# A nanobody against a DksA/TraR zinc finger protein

The target is a zinc finger DksA/TraR C4-type domain-containing protein.

Target sequence: MLSKEKIDFYRRKLEEEERAILKEIEEGKQKMDFGDDVDSFEEEADEAEEESTRLGIDAVLTERLNHIRIALGKIQDGTYGTCAKCGAEIEEEVLNVAPESDFCRTCKAKEQKPSAK

Starting nanobody, numbered sequentially along the chain: EVQLVESGGGLVQTGGSLRLSCTASGSISSLSLMGWYRQVPGTQYELVAGIWAGGATKYEDSVKGRFTISRDNAKNTLYLQMNSLKPEDTGMYYCAGRGFGEPGLSWGQGTQVTVSS

All structures and changes in binding described here are computed predictions, not measurements.

## Trp52 and the CDR3 loop

What happens with p.Trp52Ser and p.Glu102Met? The binder's Trp52, in CDR2, rests against target Thr79, Ala84, Cys86 and Gly87 and hydrogen-bonds to the Cys83 backbone, while Glu102, in CDR3, grazes target Ile70. Predicted binding is greatly reduced, and no reliable complex emerges. Serine probably cannot fill the space of the broad indole ring, though the two swaps are not separated.

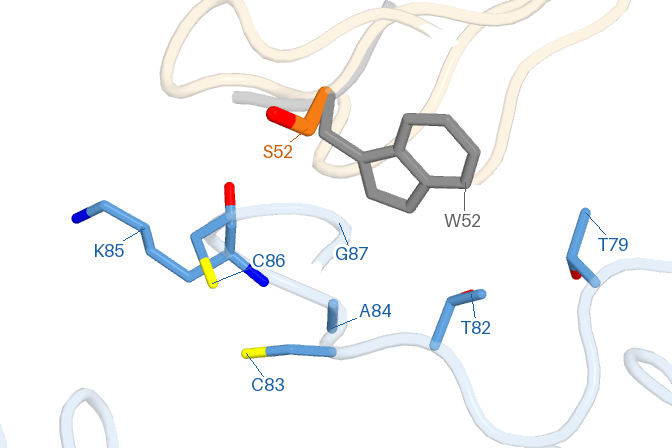
The p.Trp52Ser swap overlaid on the earlier pose near target Cys83 to Gly87, with the old side chain gray, the new one orange and target residues blue. These views use one predicted model apiece and draw its polar contacts as dashes; the description keeps to bonds found in a majority of the models.

What if the pair is p.Trp52Phe and p.Pro103Tyr, the latter replacing a CDR3 proline that lies against the target's helical Arg69 and Ile70? Again predicted binding is sharply reduced, with no dependable pose. Phenylalanine is aromatic but lacks the indole's hydrogen-bond donor, and tyrosine gives up proline's compact rigidity. Either could matter.

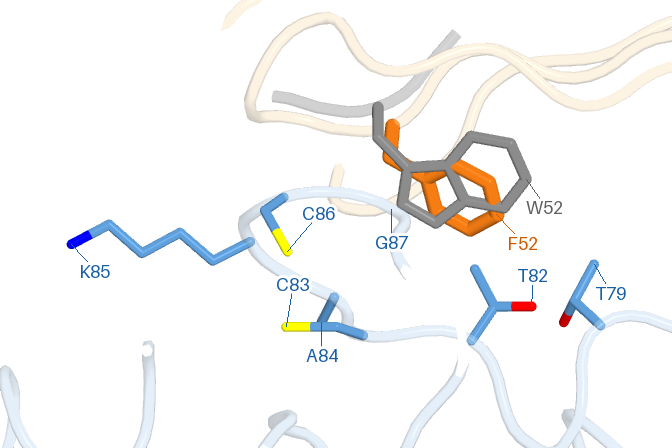
The p.Trp52Phe swap beside target Thr79 and Thr82 to Gly87.

## CDR2 and the loop around target Cys86

How do p.Ala53Pro and p.Ala56Arg fare? The binder's Ala53 shares a backbone hydrogen bond with target Lys85, and Ala56 only brushes target Cys86. Predicted binding is improved, and this candidate becomes the running best.

Arg56 hydrogen-bonds to the Cys86 backbone and lies along Cys86, Gly87 and Ala88. Pro53, lacking an amide hydrogen, merely skims Ala84 and Lys85. The backbone bonds from positions 53 and 54 to Lys85 disappear, as do the links from binder Arg98 to target Thr79 and binder Phe100 to target Phe103. The arginine's reach plausibly outweighs these losses, although proline may help by stiffening the loop.

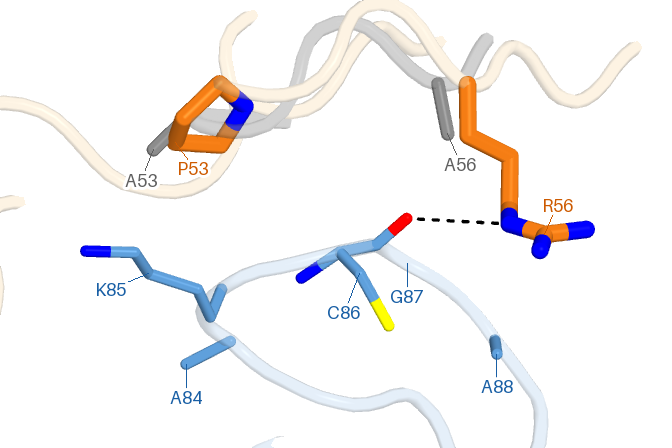
The p.Ala56Arg and p.Ala53Pro swaps beside target Ala84 to Ala88.

What follows from adding p.Gly54Glu, p.Lys58Arg and p.Gly99Leu? Gly54 now scarcely meets target Lys85, and neither Lys58 in CDR2 nor Gly99 in CDR3 has a lasting contact. Predicted binding is improved, so all three swaps join the running best.

Glu54 restores the backbone bond with Lys85 and settles against Lys85 and Cys86. Arg58 hydrogen-bonds to the target's Gly78 backbone and touches its Met1, while Leu99 stays clear. A wider hold on the target's loops is the likely benefit, with no single swap proven responsible.

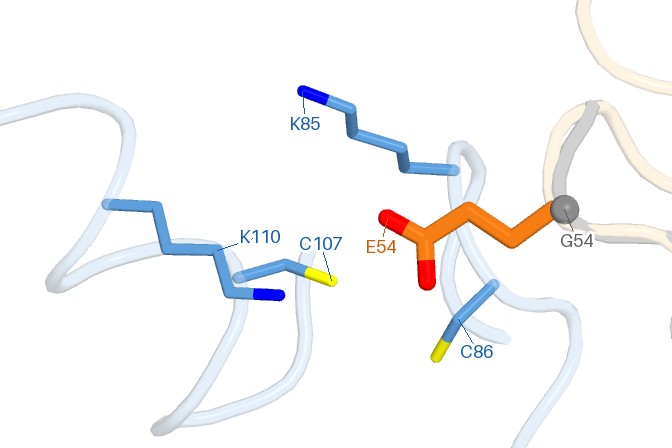
The p.Gly54Glu swap with target Lys85, Cys86, Cys107 and Lys110.

## CDR1 and the neighbouring loops

Do the CDR1 swaps p.Ser29Thr, p.Ser30Asp and p.Leu33Phe make a difference? Neither serine holds the target, and Leu33 just brushes target Thr79. Predicted binding is essentially unchanged, and the running best stays.

Thr29 and Asp30 make no steady contact. Phe33 leans on Thr79 and binder Trp52 gains target Thr82, but binder Ser32 loses its hydrogen bond to target Ala84, and Phe100 slips off that residue. The gains and losses may simply cancel.

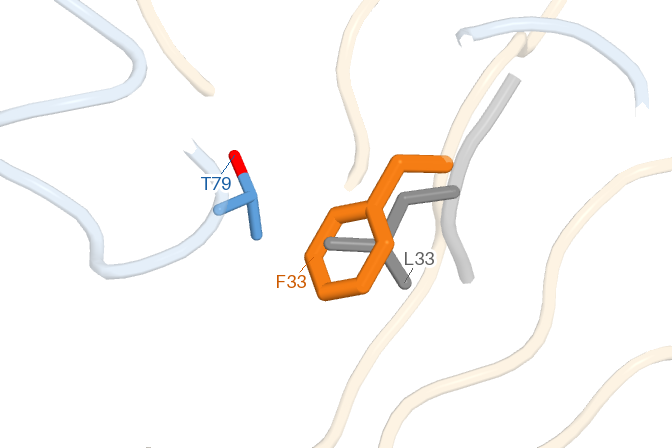
The p.Leu33Phe swap next to target Thr79.

What about p.Ser32Ala, p.Phe100Ile and p.Glu102Lys? Ser32 and Phe100 both press on target Ala84, the serine also bonding to its backbone, and Glu102 grazes target Ile70. The result is a large reduction in predicted binding.

Ala32 still touches Ala84 but has no hydroxyl to bond with. Ile100 only skims target Phe103, Lys102 remains marginal, and binder Arg58 leaves target Met1. The previous candidate tolerated similar losses at Ala84, so the missing aromatic ring or the charge reversal near target Arg69 may contribute.

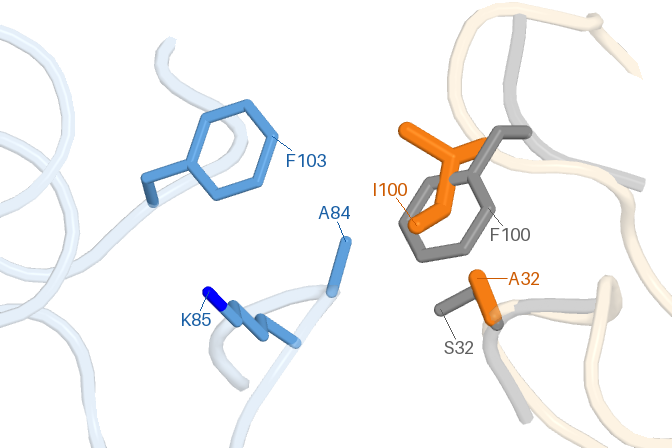
The p.Ser32Ala and p.Phe100Ile swaps with target Ala84, Lys85 and Phe103.

How does the binder respond to p.Arg56Lys, p.Gly101Asn and p.Gly104Val? Arg56 bonds to target Cys86 and covers Cys86 to Ala88, the Gly101 backbone bonds to target Asn66, and Gly104 has no steady partner. Predicted binding is reduced.

Lys56 keeps Gly87 and Ala88 but loses Cys86, suggesting that positive charge alone cannot replace arginine's flat, hydrogen-bonding head. Asn101 only brushes Asn66 and Ile70, perhaps because that turn needs glycine's flexibility. Val104 makes no contact, and Arg58 again leaves target Met1.

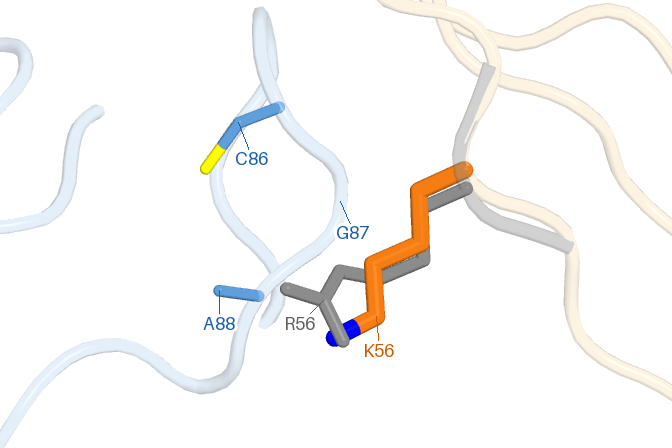
The p.Arg56Lys swap beside target Cys86, Gly87 and Ala88.

## CDR3 and the target's helical surface

Where do p.Pro53Leu, p.Pro103Arg and p.Leu105Val lead? In the running best, Pro53 rests on target Lys85, Pro103 on Arg69 and Ile70, and Leu105 on Asp77. Predicted binding is heavily reduced, and the model finds no trustworthy arrangement. Arg103 would put positive charge near target Arg69, and the shorter valine might fall short of Asp77, but both ideas are conjecture.

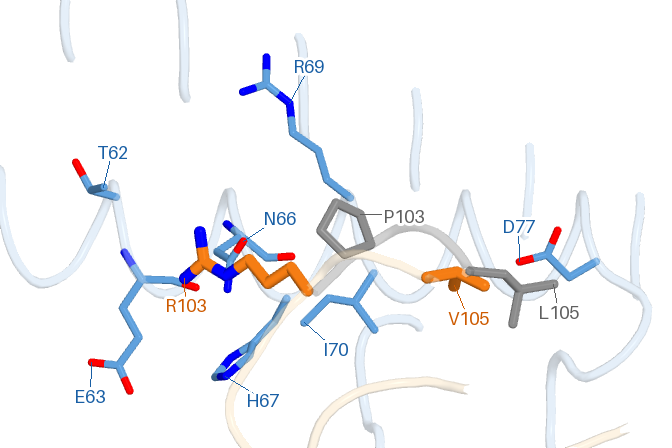
The p.Pro103Arg and p.Leu105Val swaps overlaid on the earlier pose, with target residues including Arg69, Ile70 and Asp77.

And what of p.Arg98Thr, p.Pro103Thr and p.Leu105Trp? Arg98 lies on target Lys74 and forms a salt bridge with Asp77, which Leu105 also touches, while Pro103 covers Arg69 and Ile70. This candidate's predicted binding is greatly reduced, with no convincing pose. Threonine cannot supply the salt bridge, a plausible cost alongside the lost proline and the bulky tryptophan.

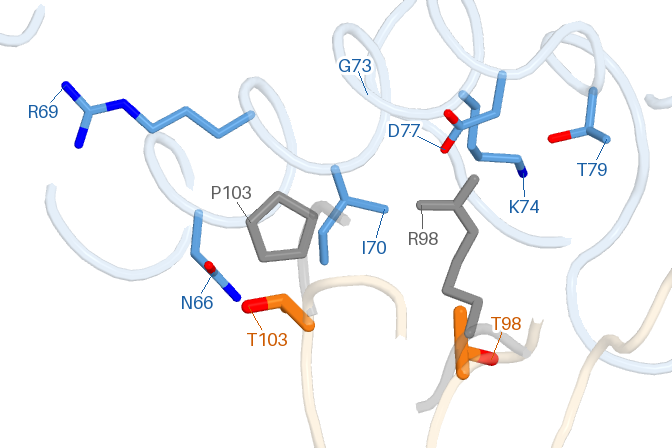
The p.Pro103Thr and p.Arg98Thr swaps overlaid on the earlier pose, near target Arg69, Ile70, Lys74 and Asp77.

What comes of p.Glu102Asp with p.Pro103Leu, given that Glu102 grazes target Ile70 and Pro103 sits on Arg69 and Ile70? A steep reduction in predicted binding follows.

Asp102 and Leu103 keep those same partners, and binder Arg98 even gains a bond to the target's Gly73 backbone. However, the hydrogen bonds from binder Ser32 to target Ala84 and binder Gly101 to target Asn66 vanish. Proline may therefore shape the loop in a way that hydrophobic contact alone cannot.

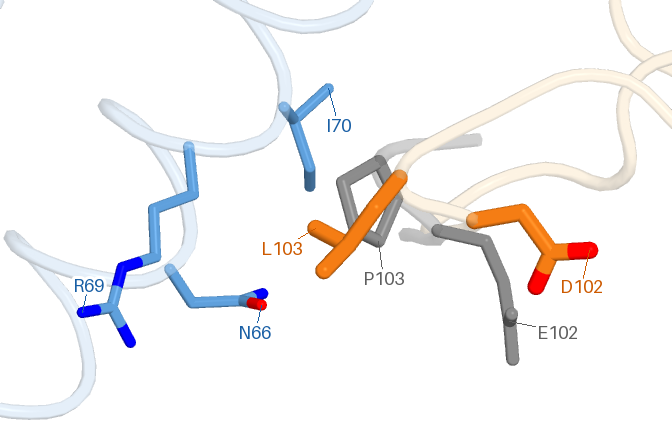
The p.Pro103Leu and p.Glu102Asp swaps with target Asn66, Arg69 and Ile70.

## The CDR2 turn at target Lys85

What is the effect of p.Pro53Arg, p.Glu54Lys and p.Arg56Lys? Pro53 touches target Lys85, Glu54 bonds to its backbone and rests on Lys85 and Cys86, and Arg56 holds Cys86 to Ala88. Predicted binding is severely reduced, and no pose is credible. Lys56 still allowed a pose earlier, which points toward the added positive charges, possibly repelled by target Lys85.

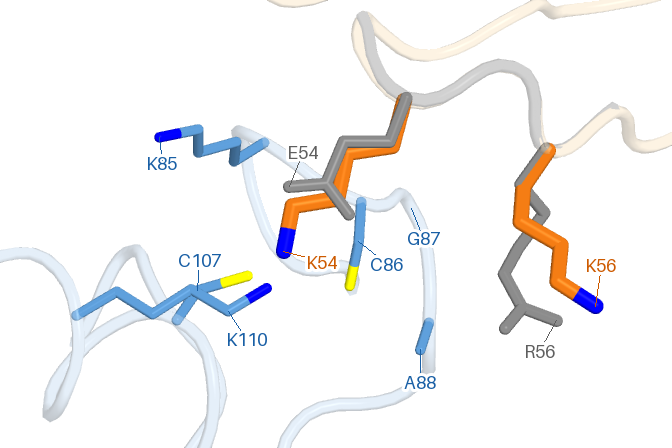
The p.Arg56Lys and p.Glu54Lys swaps overlaid on the earlier pose, near target Lys85 to Ala88 and Lys110.

How about p.Leu31Phe, p.Pro53Val and p.Gly104Leu? Of these binder residues, only Pro53 has a steady partner, target Lys85. Predicted binding is improved, making this the running best.

Val53 also rests on Lys85, and Phe31 and Leu104 stay off the target. Binder Leu33 now meets target Thr79 and Trp52 adds Thr82, while Arg58 lets go of Met1, a contact that appears dispensable. The swaps may adjust the loops indirectly, but the contacts do not clearly explain the gain.

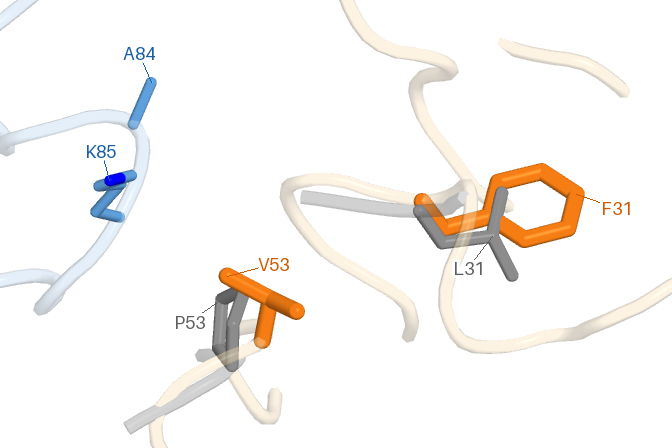
The p.Pro53Val and p.Leu31Phe swaps, with target Ala84 and Lys85.

## Trp52 and Leu105

What happens under p.Trp52Ile, p.Pro103Tyr and p.Leu105His? Trp52 now spans target Thr82, Ala84, Cys86 and Gly87 and bonds to Cys83, Pro103 lies on Arg69 and Ile70, and Leu105 on Asp77. Predicted binding is greatly reduced, without a reliable complex. Isoleucine offers neither a flat ring nor a donor, and both CDR3 contacts are altered too, so the cause may be shared.

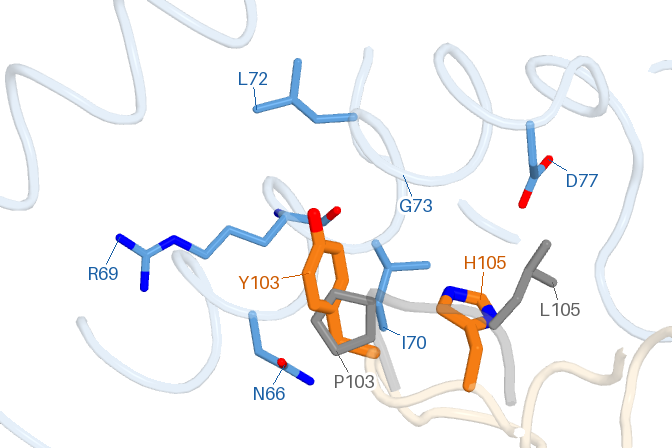
The p.Pro103Tyr and p.Leu105His swaps overlaid on the earlier pose, near target Arg69, Ile70, Gly73 and Asp77.

How does p.Trp52Tyr fare alongside p.Ser32Met and p.Leu105His? The original residues hold the target's Thr82 to Gly87 loop, Ala84 and Asp77, respectively. Here too, predicted binding is sharply reduced.

The nanobody adopts a different pose. Tyr52 bonds to the backbone of target Met32 and touches that residue, Phe34, Thr53 and Ile57. The binder's own Met32 meets target Glu24 and Ile57, and His105 skims target Asp33 to Gly35. These contacts probably reflect a lost fit at the original site.

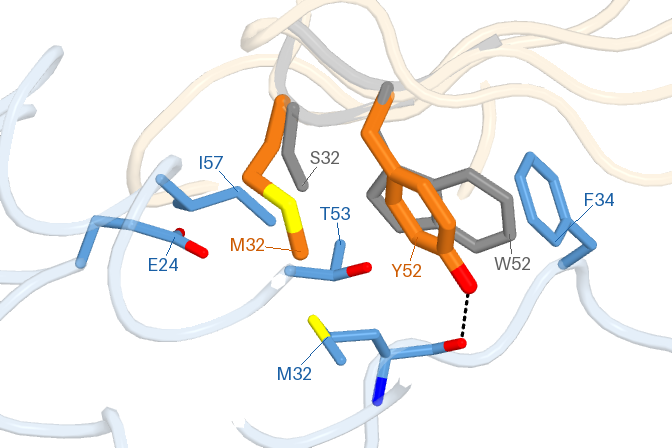
The p.Trp52Tyr and p.Ser32Met swaps, with the old binder overlaid on the new pose, near target Glu24, Met32, Phe34, Thr53 and Ile57.

## Leu33 and the CDR2 arginines

What do p.Leu33Val, p.Glu54Gln and p.Arg58His bring? Leu33 touches target Thr79, Glu54 holds Lys85 and Cys86, and Arg58 bonds to the Gly78 backbone. They bring a large reduction in predicted binding.

The pose shifts. Gln54 keeps the glutamate's contacts, but Val33 and His58 lose their hold, and binder Arg56 no longer bonds to target Cys86. The shorter side chains probably lack the reach, though losing the negative charge at 54 may also matter.

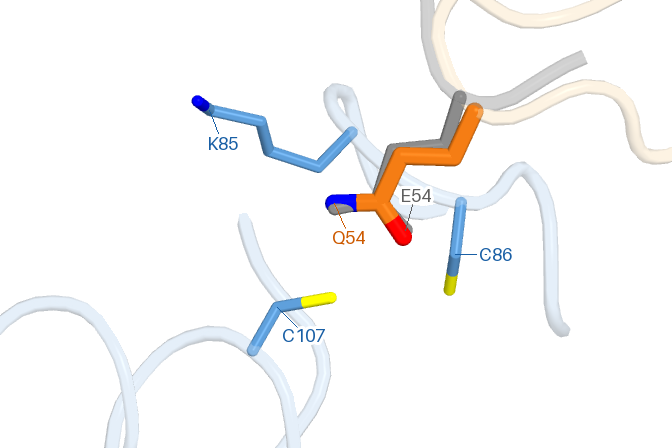
The p.Glu54Gln swap with target Lys85, Cys86 and Cys107.

What if the swaps are p.Leu33Arg, p.Arg58Tyr and p.Gly101Lys, at residues that meet target Thr79, Gly78 and Asn66, respectively? Predicted binding is strongly reduced, and no pose can be trusted. Tyrosine may not reproduce arginine's backbone bond, and long charged side chains may fit poorly where leucine and glycine sat.

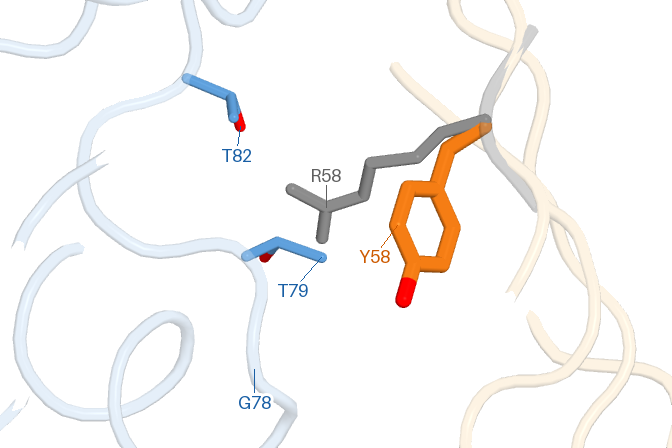
The p.Arg58Tyr swap overlaid on the earlier pose, near target Gly78, Thr79 and Thr82.

How do p.Leu33Tyr, p.Arg56Trp and p.Gly101Ser compare? Leu33 rests on target Thr79, Arg56 holds Cys86 to Ala88, and Gly101 bonds to Asn66. Predicted binding is much reduced, again with no dependable pose. Because a ring at 33 was tolerated earlier, suspicion leans toward the loss of Arg56 or Gly101.

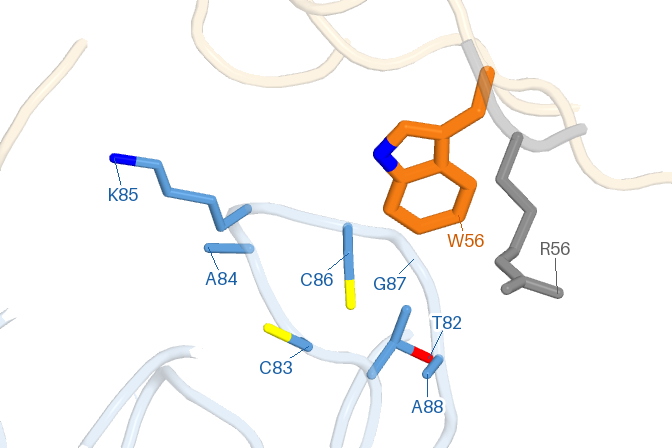
The p.Arg56Trp swap beside target Thr82 to Ala88.

## What the target wants

The overall best carries p.Leu31Phe, p.Ala53Val, p.Gly54Glu, p.Ala56Arg, p.Lys58Arg, p.Gly99Leu and p.Gly104Leu. Its predicted binding is greatly improved over the start, and its interface is modelled with confidence.

Final nanobody: EVQLVESGGGLVQTGGSLRLSCTASGSISSFSLMGWYRQVPGTQYELVAGIWVEGRTRYEDSVKGRFTISRDNAKNTLYLQMNSLKPEDTGMYYCAGRLFGEPLLSWGQGTQVTVSS

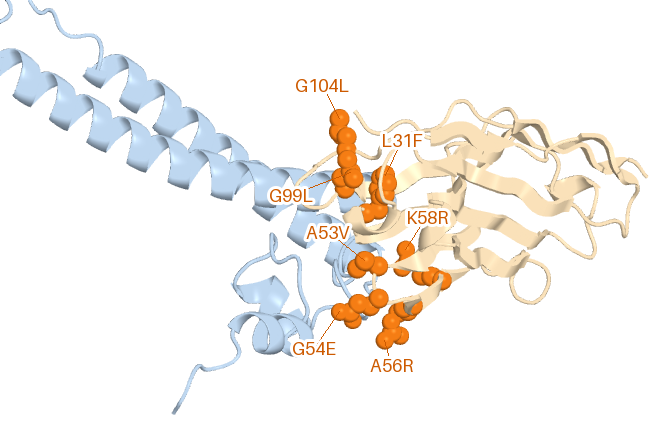
The whole final complex, with the target pale blue, the binder pale orange and side chains that differ from the start as orange spheres.

The predictions favor a binder that bonds to the exposed backbone of the target's Gly78 to Ala88 stretch. On the binder, that means a broad ring with a donor at Trp52, long donors at Arg56 and Arg58, and a small hydroxyl at Ser32. Compact Val53, acidic Glu54 and aromatic Phe100 suit the area around target Lys85, and Leu33 reaches target Thr79.

On the helical side, they favor keeping binder Gly101 at target Asn66 and Pro103 against Arg69 and Ile70. Target Asp77 is held by the Arg98 salt bridge, Leu105 packing and a bond from framework Tyr37 to its backbone.

They weigh against replacing Trp52, Gly101 or Pro103, exchanging the arginines, or crowding positive charge near target Lys85. Since every candidate combines swaps, these preferences remain inferences about individual positions.